# Mutating a minibinder against a Toshachvirinae AAA-ATPase

The target was an AAA-ATPase from Toshachvirinae, possibly a single domain of the full protein. The site spanned helices, strands and the loops around them, and the binder was a helical miniprotein of 84 residues. All structures and binding effects described here were computed, and none was tested by experiment.

Target sequence: MNNILDLAVPATETVTSVNILIHGDSGAGKTTFAGSGRDNGKNDLILAIEKGTVSAARSGSQANVLQINTWEELNQAIDAIVDDPDRFEWVVVDSITKLQDLIWDHILSEAVGRNPSRSRYKRELQEYGEAQARLSEVVERLNNSDANILWTALSDLEVDEQGNEFKMPSIHGRGGKQAAWVCAQMDTVIYLSVIEHNGRLHRRFQFNKTPEAYAKDRLQTFQKAQGDLTLAKLTDKIVGVGEEDNTNNETKEN

Starting binder: MPEKLKEYGLSEEEVKKLLIEVYKEFKKGYEDIDDIIRDFIKTELRGLLGNAIGDHDKTVSDYFTAEEIRELRREMKKIIEKVQ

Predicted complex (target, then binder):
Amino acid sequence: MNNILDLAVPATETVTSVNILIHGDSGAGKTTFAGSGRDNGKNDLILAIEKGTVSAARSGSQANVLQINTWEELNQAIDAIVDDPDRFEWVVVDSITKLQDLIWDHILSEAVGRNPSRSRYKRELQEYGEAQARLSEVVERLNNSDANILWTALSDLEVDEQGNEFKMPSIHGRGGKQAAWVCAQMDTVIYLSVIEHNGRLHRRFQFNKTPEAYAKDRLQTFQKAQGDLTLAKLTDKIVGVGEEDNTNNETKEN
Amino acid sequence: MPEKLKEYGLSEEEVKKLLIEVYKEFKKGYEDIDDIIRDFIKTELRGLLGNAIGDHDKTVSDYFTAEEIRELRREMKKIIEKVQ
């Protein structure tokens, strides 16, 4: 092979993993969705980034859960995932919001170790840069792997200069640019909310940007908001989109 | 909002002091005061609120409405402009 251009393939022949982020307020059902993969989640891995918390097991999911408590444990898990990306159907990072906290805990603990008088709650400018770089590295390593990655995040309110409010994934840094960068690394960003319809509460999964919230869907899975969506159903749709592209212009069930 | 900060157990004077301290360091690396304020609210203020409540799983939008966030940003910008 003497010419790198000889490695090029037609776009229709590329096989790519997918990288998806779902964001919503606390209690919206993000963890329930994350554990709802095919075969009741049996083939999925959830990286639970929090200490001693309730896992998807309370929801009845059979997903494999790995508790991540330290920056070092996170990197060991990422190494293993990158080296064996087909081991799980989905690798879930629950959540990228807690991942930022884990990174900061690491940075601040090292700073306090060097100077015990150091405030644990005031972050320094250099440390913001380090935290941003560490987050970017984790996102790049996982999203550039051949594994399918599902990121969960809390939502947070953004306010533009005109006073319009909208929800973004809760990812801080660079005056909001870190959240935008993370979203740019995703094929699909879903906004999950709870709505009231006829006196009952329902989940609503939005795949398109609205005045209420940021979302996008480069995979073109669902054109309309979905109720009661599972990760299994989303997976089937993603696979089905590829199959329909191969079966001609007809959408009949043949 | 001074009253809402007090409801969550924070002193307005403590928040002001921290904001000024952060601004003085961060102006060395940021071009825009508004970006310093955005980061302060989402990280430093959020941290103070989480510590005061004992719950670090909340975001800024769990504590404040959009109107309250806009007012916080205006008030913080005024504070910073007075110390230039």

On the target, the site included helical residues D101, W104, L125 and Y128, a strand from L154 to E158, and loops at D25–S26, Y121–R123 and S170–G176. Each variant was made from the baseline, the best design up to that point.

## 1. E21K and E25K

Both glutamates lay in binder helix 2 against target K122. E25 formed a salt bridge with it, touched E124 and hydrogen-bonded to the L125 backbone. The double mutant was far less likely to bind, by the model, and was dropped. It had no reliably placed complex. Repulsion from K122 was a plausible cause, though neither mutation was tried alone.

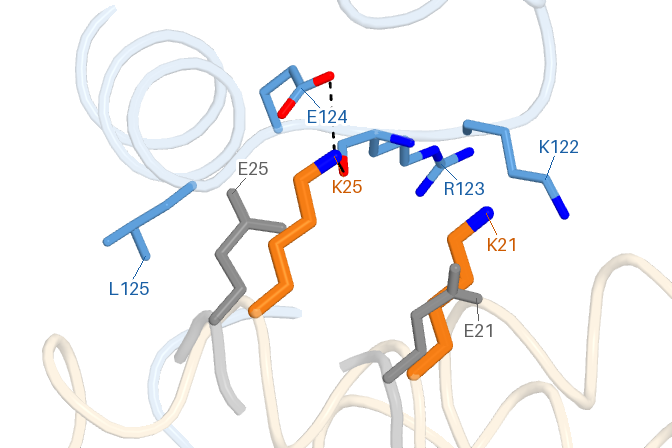
E21K and E25K near target K122, R123, E124 and L125, with old side chains in gray, new ones in orange and target residues in blue. Only one of the repeated predictions is pictured each time, with dashes for its possible hydrogen bonds; the discussion ignores those that don't recur across predictions.

## 2. E44W

E44, in binder helix 3, made a salt bridge with target R123 and a hydrogen bond with Y128. Tryptophan came out behind in the prediction and was discarded. The model could not place this variant with confidence; a bulky ring may have been a poor substitute for a carboxylate between these polar groups.

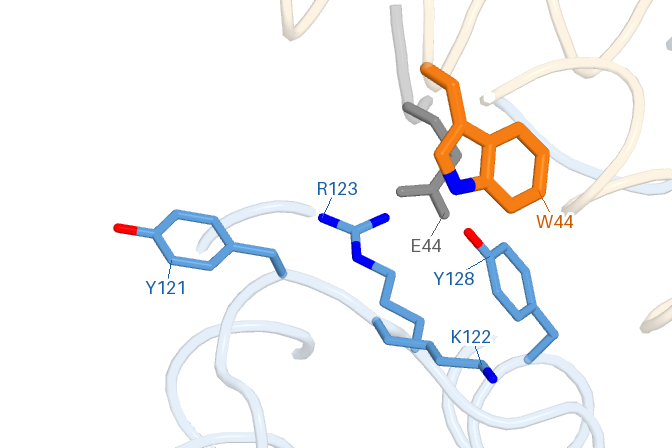
E44W beside target Y121, K122, R123 and Y128.

## 3. D62E

Binder loop residue D62 had no consistent contact with the target. Lengthening it was computed to be strongly favorable, and D62E entered the baseline. E62 lay against target D25 and S26 and hydrogen-bonded to both the backbone and side chain of S26. The extra methylene probably brought these donors within reach, outweighing the nearby negative charge of D25.

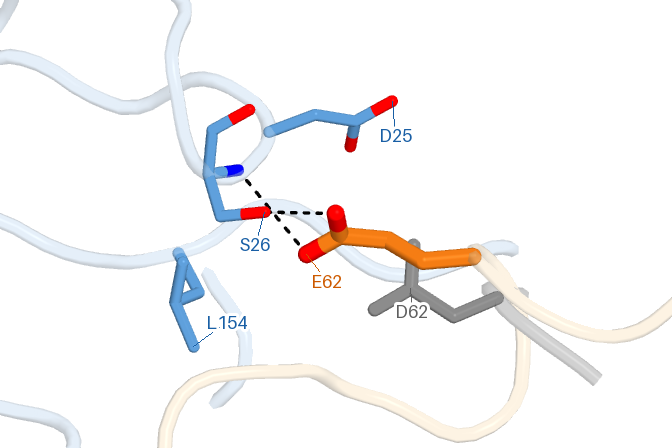
D62E with target D25, S26 and L154.

## 4. T59N

T59, in the same binder loop, rested against target L154 and D156 and hydrogen-bonded to the S155 backbone. With asparagine, the design fell far behind in the prediction, so threonine stayed. N59 kept the backbone bond and added one to S170, but lost L154, while binder E62 sat less closely against S26. Threonine's branched, partly nonpolar side chain likely fitted the strand better.

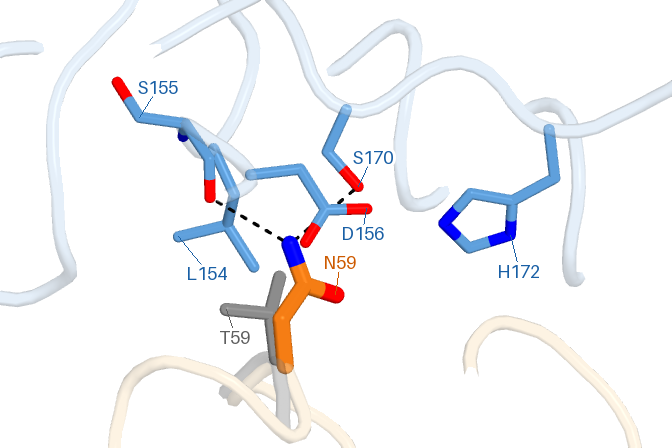
T59N among target L154, S155, D156, S170 and H172.

## 5. K42R

From binder helix 3, K42 touched target D156 and H172 and formed a salt bridge with E158. Arginine was computed to be unfavorable and was not kept. R42 bridged to both D156 and E158, bonded to the L157 backbone and still touched H172. These richer contacts did not explain the result.

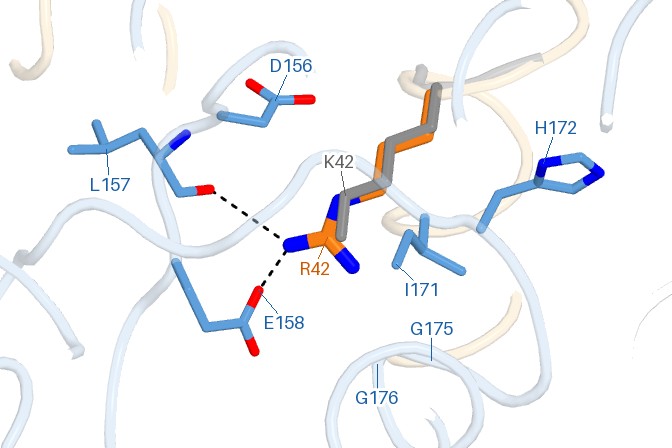
K42R near target D156, L157, E158 and H172.

## 6. F26Y

F26, in binder helix 2, lay against target E124, L125 and Y128. By the model, the tyrosine variant was less likely to bind, leaving the baseline unchanged. Y26 retained only Y128. Its hydroxyl, which found no hydrogen-bond partner on the target, may have shifted the ring away from L125.

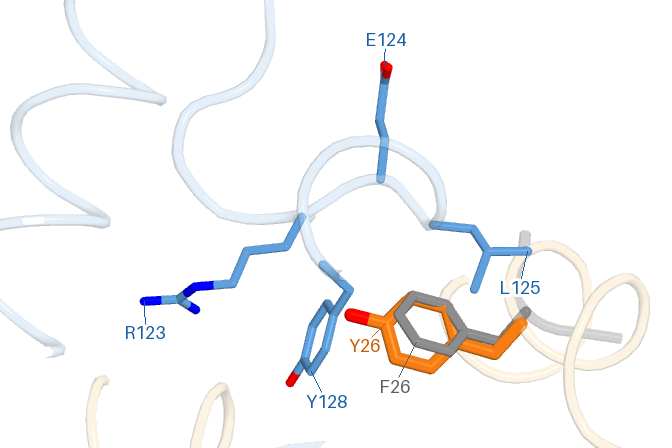
F26Y with target R123, E124, L125 and Y128.

## 7. K42M

This mutation removed the charge of binder K42, which paired with target E158 and touched D156 and H172. The variant came out behind the baseline in the prediction and was set aside. M42 contacted S170 and H172 but neither acidic residue. Since arginine had also fared worse, the position seemed to need lysine's shape as well as its charge.

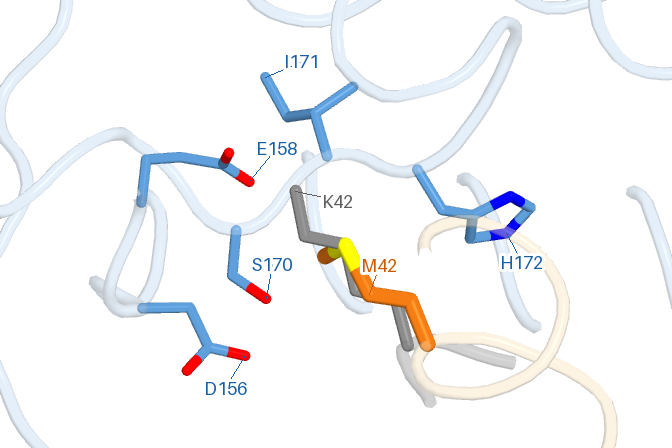
K42M near target D156, E158, S170, I171 and H172.

## 8. V22W and D39S

V22, in binder helix 2, only grazed target K122. D39, in helix 3, touched Y128 and hydrogen-bonded to the backbone of G173, R174 and G175. Together the mutations were computed to be highly unfavorable, and neither was retained. No dependable binding arrangement emerged. Serine may have been unable to hold the loop's backbone, or tryptophan may have crowded the interface; the pairing left this unresolved.

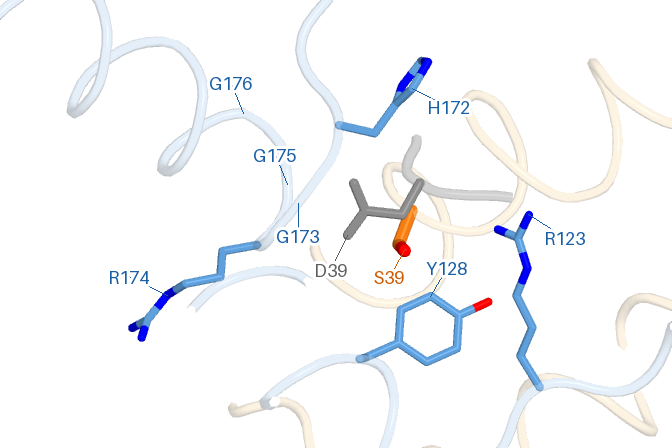
D39S beside target Y128 and the H172–G176 loop.

## 9. D35Y

D35 sat early in binder helix 3, touching target G175. The prediction put the tyrosine variant behind, and aspartate remained. Y35 reached R174, G175 and K177, hydrogen-bonding to the last, while binder D39 lost touch with Y128. The added contacts offered no clear explanation for the decline.

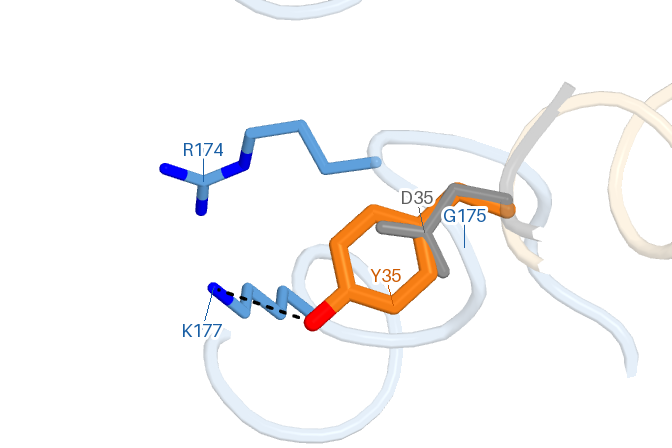
D35Y with target R174, G175 and K177.

## 10. E25L and T43F

In the baseline, binder E25 touched target E124 and L125 and bonded to the L125 backbone, while T43, in helix 3, touched only H172. This variant was more likely to bind, by the model, and both mutations were carried forward. F43 nestled among target W104, R123, Y128 and H172, whereas L25 only brushed R123, L125 and Y128. Binder E44 also regained its hydrogen bond to Y128. Filling an aromatic pocket was an appealing explanation, but neither mutation was isolated.

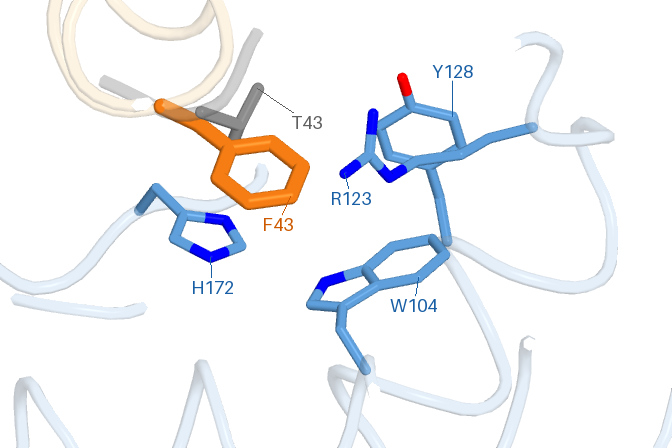
T43F among target W104, R123, Y128 and H172.

## 11. I53T

I53, late in binder helix 3, made no lasting contact with the target. Threonine came out about level in the prediction and was not adopted. T53 made no steady contact either, which probably explained the indifference.

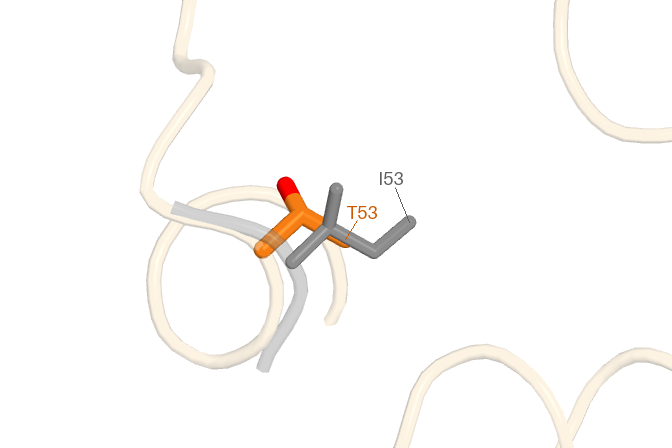
I53T, with no target residue close enough to be drawn.

## 12. G47L

G47, also in binder helix 3, had no stable target contact. Leucine was computed to be favorable and joined the baseline. L47 made only glancing contact with target D101 and R123, too little to clearly explain the gain. Replacing flexible glycine with a good helix former may have steadied the helix.

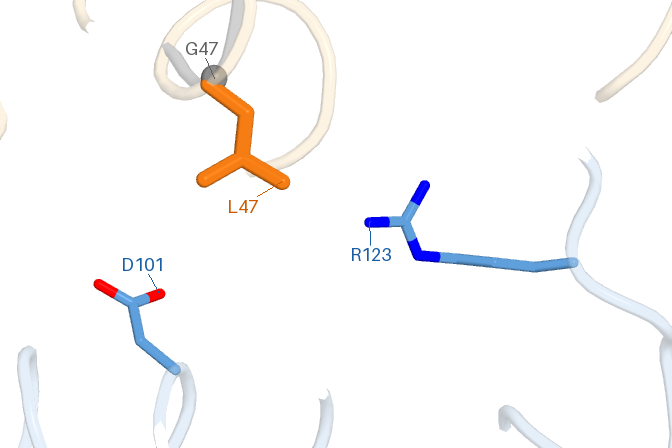
G47L near target D101 and R123.

## 13. E44D

Binder E44 now contacted the target through its hydrogen bond to Y128. Shortening it made the design much less likely to bind, by the model, so glutamate was retained. D44 formed a salt bridge with R123 but lost Y128; binder F43 also lost Y128, and I69 lost target L157. Taken with E44W, this suggested that both the carboxylate and its reach mattered.

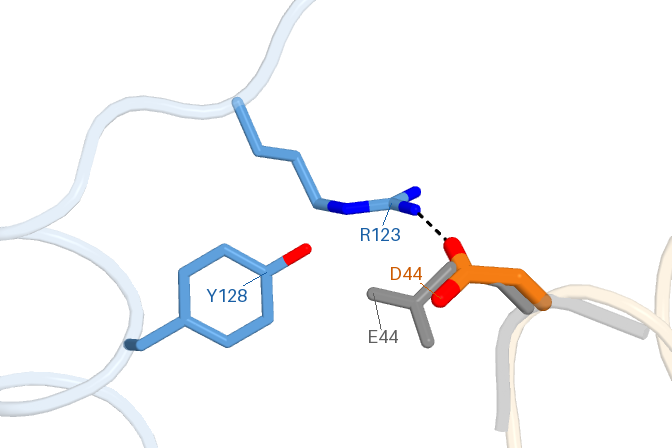
E44D with target R123 and Y128.

## 14. R38D and R70K

R38, in binder helix 3, formed a salt bridge with target E158 and bonded to the G175 backbone. R70, in helix 4, formed a salt bridge with target E165. The pair came out behind in the prediction and was dropped. D38 lost both interactions and put a negative charge near E158, while K70 touched E165 without bridging to it. Charge repulsion was a likely contributor, although both mutations cost contacts.

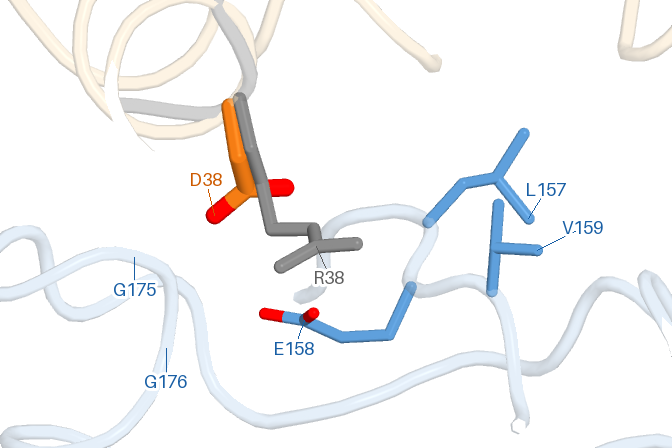
R38D near target L157, E158, V159, G175 and G176.

## 15. L25I and R70K

Binder L25 lightly touched target R123, L125 and Y128, and R70 was paired with E165. The combination was computed to be roughly neutral, and the baseline stood. I25 settled against L125 and Y128, and this time K70 kept the salt bridge. Both conservative mutations seemed tolerated, pointing indirectly to R38D as the main liability in variant 14.

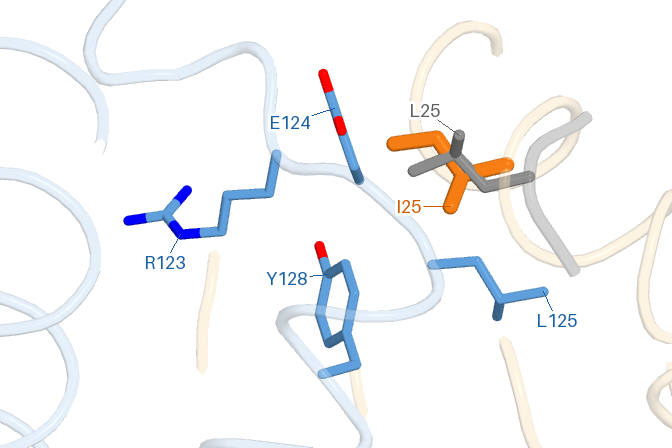
L25I beside target R123, E124, L125 and Y128.

## The final design and what the target wants

The best design, from variant 12, carried E25L, T43F, G47L and D62E. It came out far ahead of the starting binder in the prediction, with a confidently modeled interface.

Final binder: MPEKLKEYGLSEEEVKKLLIEVYKLFKKGYEDIDDIIRDFIKFELRLLLGNAIGDHDKTVSEYFTAEEIRELRREMKKIIEKVQ

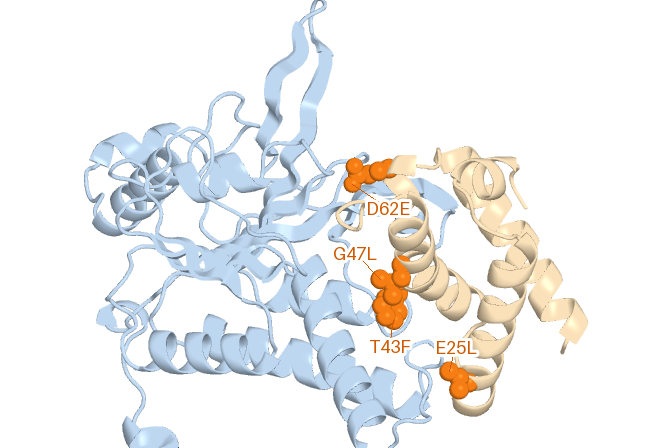
The final complex, with the target in pale blue, the binder in pale orange and side chains that differ from the start as orange spheres.

The predictions favored a helix 3 matched to several kinds of surface. Binder D39 held the target's G173–G175 backbone, R38 and K42 offered positive charge to E158, and R46 paired with D101. F43, introduced together with L25, sat among target W104, Y128 and H172, while position 44 needed glutamate's reach to Y128. Leucine was preferred to glycine at 47.

On one flank, the model favored binder F26 against target L125 and Y128. On the other, it favored T59 against the L154–D156 strand and a glutamate at 62, long enough to reach S26. Binder S61 and I69 rested on L157, and a basic residue at 70 met E165.

The predictions argued against paired lysines at binder positions 21 and 25, an acid facing target E158, and the V22W and D39S combination. They also disfavored seemingly mild swaps at 26, 42, 44 and 59, where exact length and shape appeared to matter. As K42R and D35Y showed, extra contacts alone did not make a design more likely to bind in the model.